Biochemist: The target is MIP18 family-like domain-containing protein, with this sequence: MISEKLILTALKHVLDPEIGINIVDLGLIYEVKVENGDVHIKMTMTTPGCPLHASISKGAEEAVKQLPGVDSVKVDLVWAPPWTPDRLSDWAKKQLGR

The starting minibinder is: DDDERLVNLLESAIDEIEDAVKRNGLSRDEVERFVEEILNSPEVQRAIERFARRRGRRGMKEFFYSILLSTAFDAVDRNQ

Backbone model:
Amino acid sequence: MISEKLILTALKHVLDPEIGINIVDLGLIYEVKVENGDVHIKMTMTTPGCPLHASISKGAEEAVKQLPGVDSVKVDLVWAPPWTPDRLSDWAKKQLGR
Amino acid sequence: DDDERLVNLLESAIDEIEDAVKRNGLSRDEVERFVEEILNSPEVQRAIERFARRRGRRGMKEFFYSILLSTAFDAVDRNQ
Repeated sequence: MISEKLILTALKHVLDPEIGINIVDLGLIYEVKVENGDVHIKMTMTTPGCPLHASISKGAEEAVKQLPGVDSVKVDLVWAPPWTPDRLSDWAKKQLGR
Repeated sequence: DDDERLVNLLESAIDEIEDAVKRNGLSRDEVERFVEEILNSPEVQRAIERFARRRGRRGMKEFFYSILLSTAFDAVDRNQ
């Protein structure tokens, strides 16, 4: 059974191309749910209406789909609660000069 | 289960990399070498090959290399 840890590690491979920081450190991942080989991810974007949202969510899906023990991946893009800079990891805050 | 074995090997590798960086303060060059040693071990290579053959996928060694390397570089950057 694949773990949430490995899924999150793979998601760190996915970058927001405008910011250059991975989607996990940006705090974009709201939920990772694993039931056997079925993975459900809730994620958001730093900006509502981001034109890159489809590309980023597809990148997340592809990264997780390639992992051992994964049969299916569903990425739900959600807008509530809205993302805030408080969700940035300490490392990400440092990278952005905060 | 071959998938479970590969998951366990990859998770152990991630833990080992993170622990080594924190404990020894490894540079990017040192962690790259460490990741290469883990990935090139016969046990890990064999597990990747079985997984790739079962799933009919190519480039799985390169994919797992990039995941492990990204983990290692993250650990180095965070240790500063």

Structural biologist: All the structures and binding effects here are computed predictions, and none is an experimental measurement.

Biochemist: What does S70->T + D74->E do in the binder's fourth helix?

Structural biologist: S70 only grazes target H13, and D74 sits near the like-charged target D25. The pair is predicted to improve binding and becomes the running best. T70 rests against target K12 and hydrogen-bonds to H13, while E74 forms a salt bridge with K12, though it remains near D25. Glutamate's extra reach probably matters, but the two contributions cannot be separated.

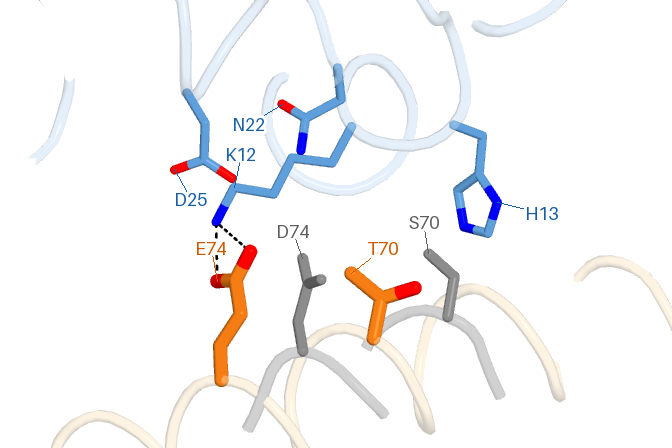
S70->T + D74->E near target K12, H13 and D25, with old side chains gray, new ones orange and target residues blue. Only one of the repeated predictions is pictured each time, with dashes for its possible hydrogen bonds; a bond that most other predictions lack is treated as absent in the text.

Biochemist: From that design, what about L10->E + I14->L in the first helix?

Structural biologist: L10 lies against target L6 and P68, and I14 against target K5. This mutant is predicted to bind far more weakly. It cannot be placed reliably on the target, so its contacts are unknown. A charge on that nonpolar patch is a plausible cause, although both positions change.

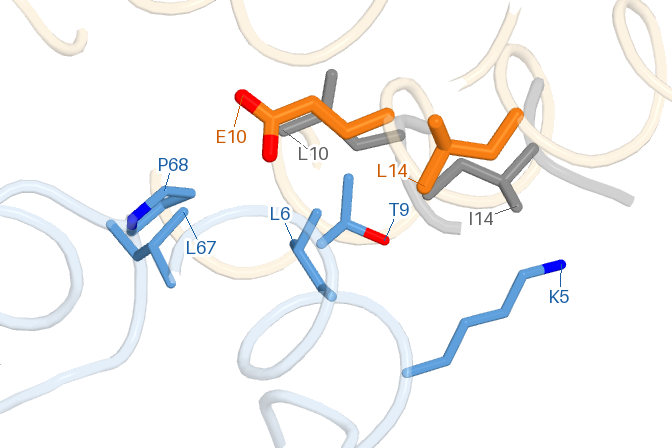
L10->E + I14->L with target K5, L6 and P68.

Biochemist: And E11->Q?

Structural biologist: E11 hydrogen-bonds to the side chain and backbone of target S3 and touches target L6. Glutamine is expected to hurt. It keeps the same contacts, so they don't explain the result; perhaps a charged carboxylate is the better partner for S3.

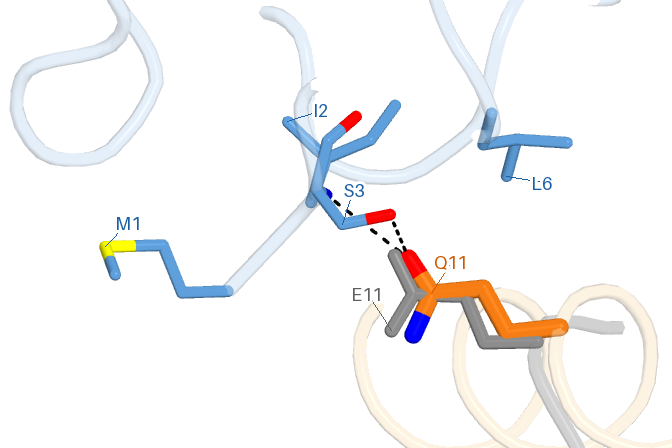
E11->Q beside target S3 and L6.

Biochemist: How does L6->F + E74->Y fare?

Structural biologist: Binder L6 touches target P68, and E74 has its salt bridge to target K12. The modelled interface deteriorates. F6 still meets P68, and Y74 lies against K12 and hydrogen-bonds to target D25, but the salt bridge is gone. That loss may be responsible, though phenylalanine's bulk could contribute.

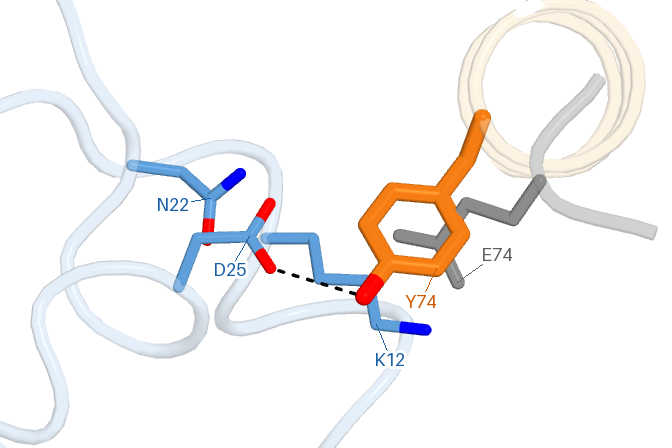
E74->Y near target K12 and D25.

Biochemist: What happens with R55->Y in the third helix?

Structural biologist: R55 hydrogen-bonds to the backbone of target V70. Tyrosine is predicted to impair binding. It finds no lasting contact, and binder D3 also loses its hold on target P68 and G69. Arginine's long, flexible hydrogen-bond donor seems better suited to this loop's exposed backbone.

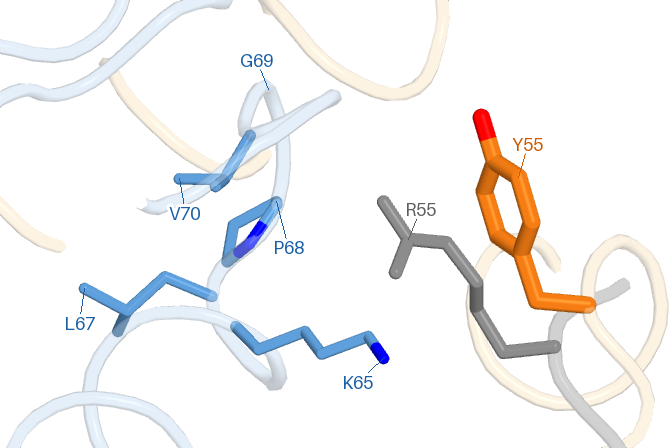
R55->Y by the target loop containing P68, G69 and V70.

Biochemist: What about I14->D + F64->I?

Structural biologist: I14 touches target K5, and F64 sits against target P68. Predicted binding stays about the same, so the running best stands. D14 gains a salt bridge to K5, but binder D15 loses its own, and I64 scarcely reaches P68. Gains and losses may cancel.

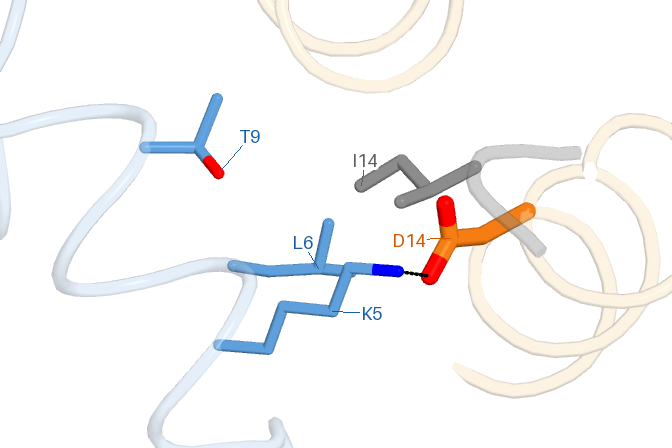
I14->D beside target K5, L6 and T9.

Biochemist: And V7->I, back in the first helix?

Structural biologist: V7 nestles against target I2 and P68. With isoleucine the design is predicted to bind more tightly, and it becomes the running best. I7 keeps those partners, and its extra carbon probably fills the nonpolar space better. Elsewhere, binder E4 gains a hydrogen bond to the target M1 backbone, R55 a salt bridge to target D71, and I67 a contact with target H13.

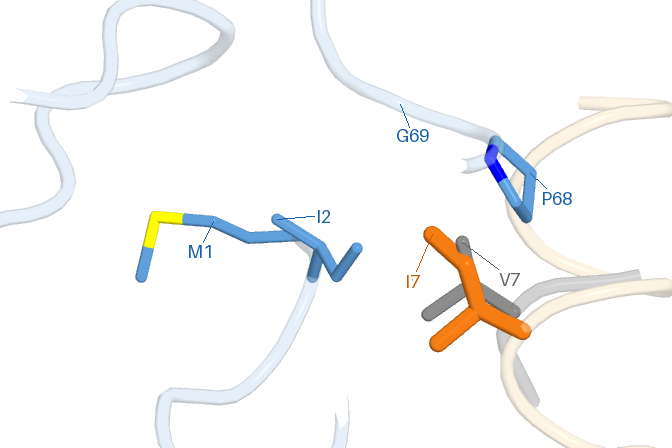
V7->I with target M1, I2 and P68.

Biochemist: What does L10->A do on that background?

Structural biologist: L10 spans target L6 and P68. Shortening it is expected to hurt. Alanine still touches L6 but no longer reaches P68, which suggests that this spot needs a sizeable nonpolar side chain.

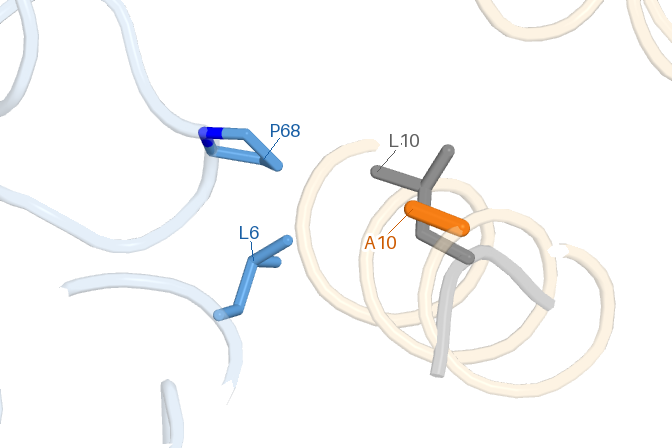
L10->A with target L6 and P68.

Biochemist: And I14->K?

Structural biologist: In the running best, I14 only brushes target K5, L6 and T9. The lysine mutant is predicted to bind more weakly. K14 puts a positive charge beside K5, and binder D15 loses its salt bridge to that residue, so repulsion is the likely reason.

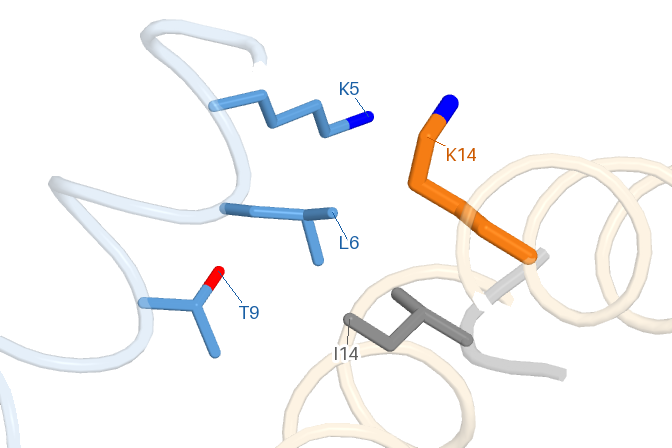
I14->K near target K5, L6 and T9.

Biochemist: How about E11->N + R55->K?

Structural biologist: E11 hydrogen-bonds to target S3, while R55 engages the target V70 backbone and D71. Together the substitutions are predicted to impair binding. N11 makes only glancing contact with target S3 and L6, and K55 with V70. Both are shorter and probably fall short of their partners, though either could account for the loss.

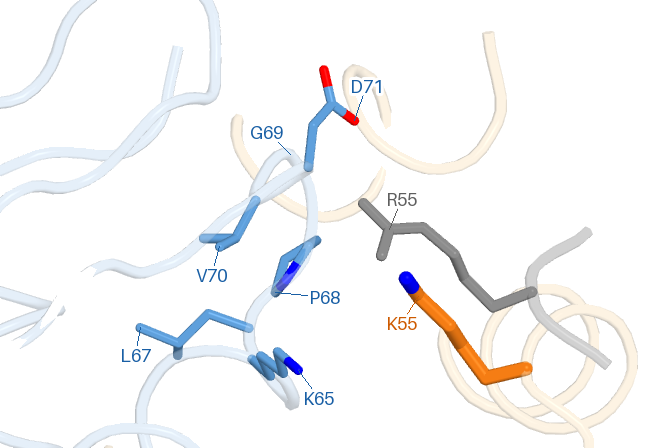
R55->K near target V70 and D71.

Biochemist: What comes of F64->Y?

Structural biologist: F64 lies against target P68. With the added hydroxyl, the modelled interface deteriorates. Y64 keeps P68 and hydrogen-bonds to the target Q66 backbone, but binder F63 loses target L67, and R55 its salt bridge. Accommodating the hydroxyl may cost more than the new bond returns.

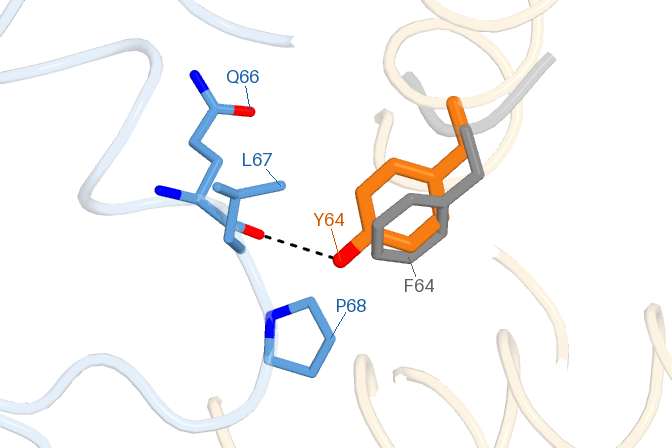
F64->Y beside target Q66, L67 and P68.

Biochemist: And the binder's I67->L?

Structural biologist: I67 touches target A10 and H13. Predicted binding is essentially unchanged, and isoleucine stays. Leucine keeps A10 and trades H13 for target T9, so this surface apparently accepts either aliphatic shape.

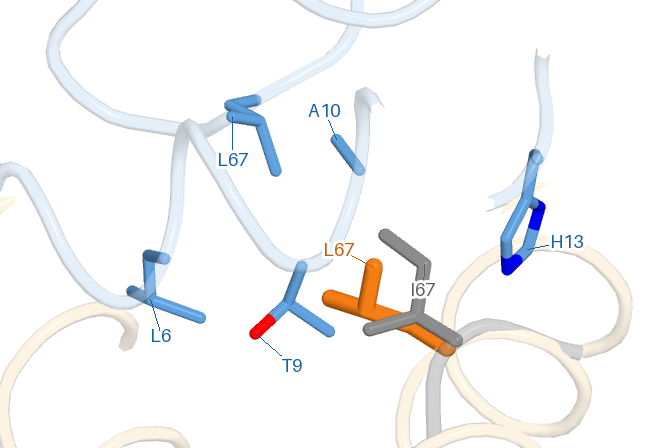
I67->L with target T9, A10 and H13.

Biochemist: What about F63->M?

Structural biologist: F63 covers target Q66 and L67. Methionine is expected to hurt. It retains only Q66, while binder M60 loses Q66 and binder I67 loses target A10. The broad ring probably both covers the leucine and supports neighbouring contacts.

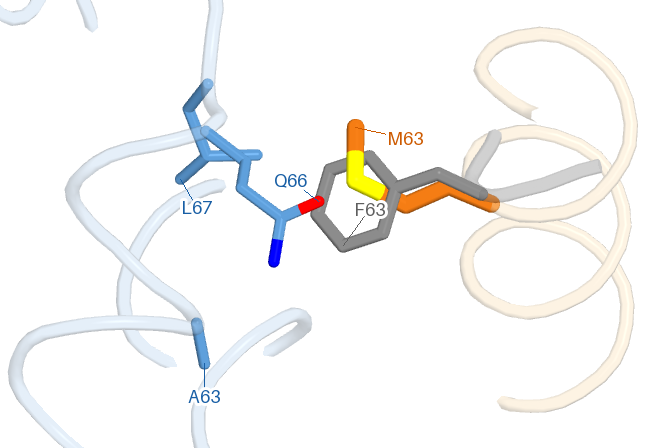
F63->M near target Q66 and L67.

Biochemist: How does I14->E compare?

Structural biologist: I14 still has just its light contacts with target K5, L6 and T9. The prediction hardly moves, and the substitution is not kept. E14 leans on L6 without forming a salt bridge to K5. The position seems to tolerate negative charge better than positive.

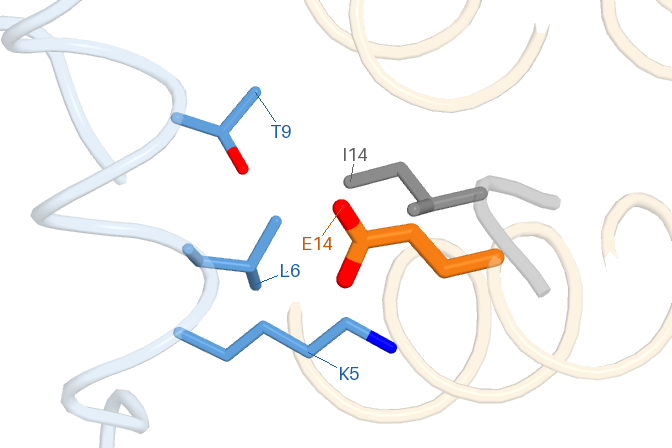
I14->E near target K5, L6 and T9.

Biochemist: And E4->S + S66->N?

Structural biologist: E4 hydrogen-bonds to the target M1 backbone, and the backbone of S66 to target H13. This mutant is predicted to bind more weakly. S4 has no persistent contact. N66 keeps the backbone bond and lies against H13, but binder I67 loses that histidine. Either the lost bond to M1 or crowding at H13 could be the cause.

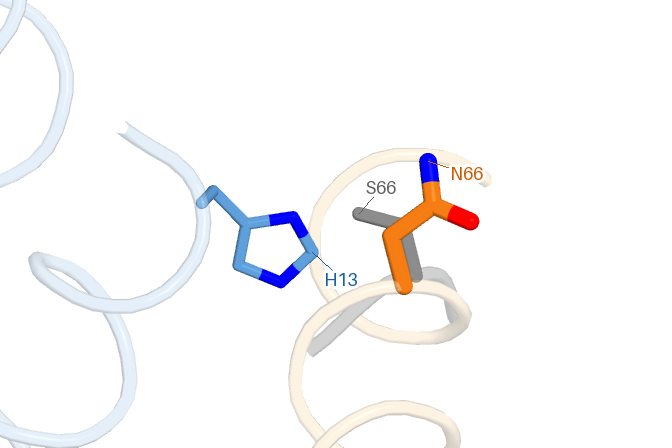
S66->N beside target H13.

Biochemist: What does D3->M do?

Structural biologist: D3 sits against target P68 and G69 and hydrogen-bonds to the G69 backbone. The modelled interface deteriorates sharply. Methionine touches both residues but loses the hydrogen bond, and binder R55 loses its salt bridge to target D71. Aspartate likely anchors this loop in a way nonpolar contact cannot replace.

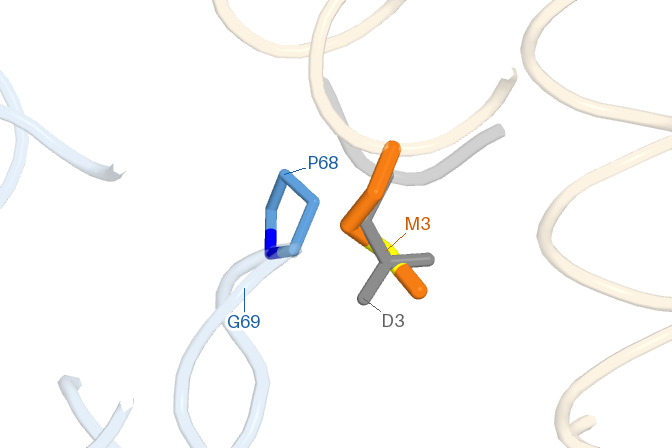
D3->M with target P68 and G69.

Biochemist: What about F51->M + F63->K?

Structural biologist: F51 touches target P68, and F63 target Q66 and L67. The combination is predicted to impair binding. M51 keeps P68, and K63 hydrogen-bonds to Q66 but gives up L67. That echoes methionine at 63, although the substitution at 51 may also matter.

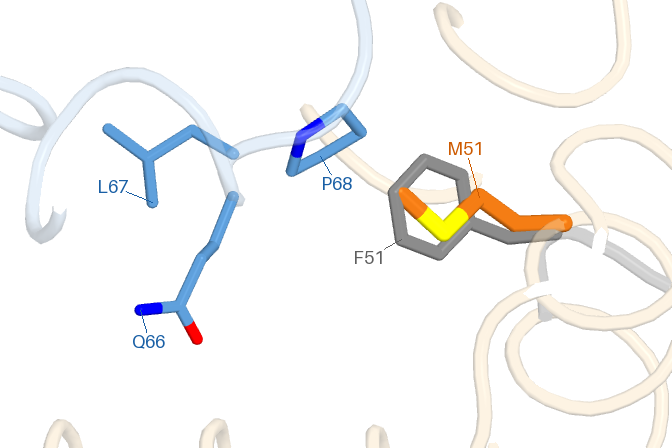
F51->M near target L67 and P68.

Biochemist: And T71->L in the fourth helix?

Structural biologist: T71 just skims target T9. Leucine is expected to help, and this mutant becomes the running best. L71 fits against target K5 and T9, while binder T70 gains T9 and I14 gains target L6. The larger nonpolar side chain probably closes a gap against the target helix, outweighing lost contacts such as D15's salt bridge to K5 and L10's contact with L6.

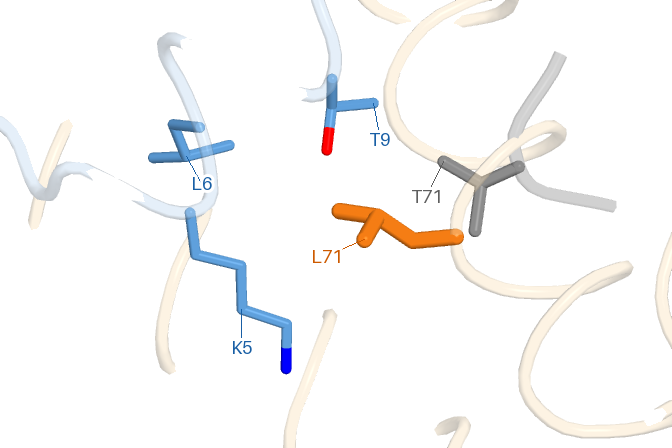
T71->L with target K5, L6 and T9.

Biochemist: What happens with V44->F in the third helix?

Structural biologist: V44 has no consistent contact with the target. Predicted binding remains much the same, so valine stays. Phenylalanine makes no lasting contact either, presumably because the position lies outside the interface.

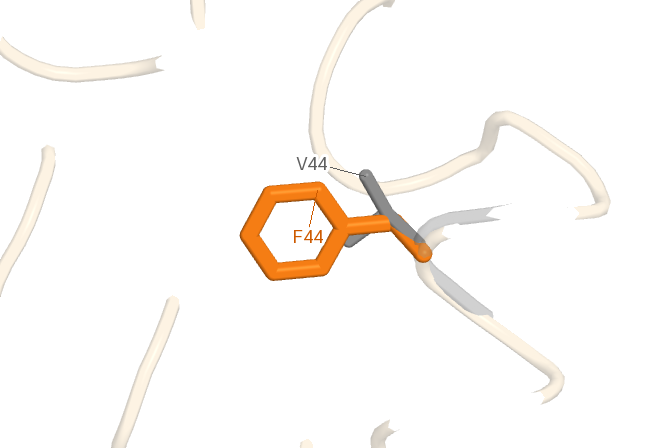
V44->F, with no target residue close enough to be drawn.

Biochemist: Which design is best overall?

Structural biologist: The one carrying V7->I + S70->T + T71->L + D74->E. It is predicted to bind far more tightly than the start, with a confidently modelled interface. Its sequence is: DDDERLINLLESAIDEIEDAVKRNGLSRDEVERFVEEILNSPEVQRAIERFARRRGRRGMKEFFYSILLTLAFEAVDRNQ

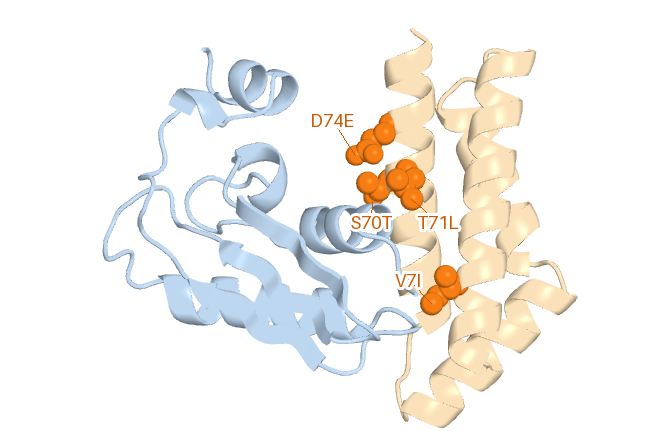
The whole final complex, with the target pale blue, the binder pale orange and side chains that differ from the start as orange spheres.

Biochemist: So what does this target want from a binder?

Structural biologist: The predictions favor nonpolar cover around target I2, L67 and P68, with isoleucine at binder position 7 and phenylalanine at 63 and 64, joined by binder L6 and F51. Leucine is also preferred at 10, although it has no steady target contact in the final model. Against the target's first helix, they favor leucine at 71, either isoleucine or leucine at 67, and the pair of T70 and E74 facing target H13 and K12.

They also favor precise polar anchors: above all aspartate at 3 for the target G69 backbone, then glutamate at 11 for target S3 and arginine at 55 for the target V70 backbone. They argue against replacing those anchors, shrinking position 10, putting positive charge at 14 beside target K5, or trading nonpolar contact around 63 and 64 for an extra hydrogen bond.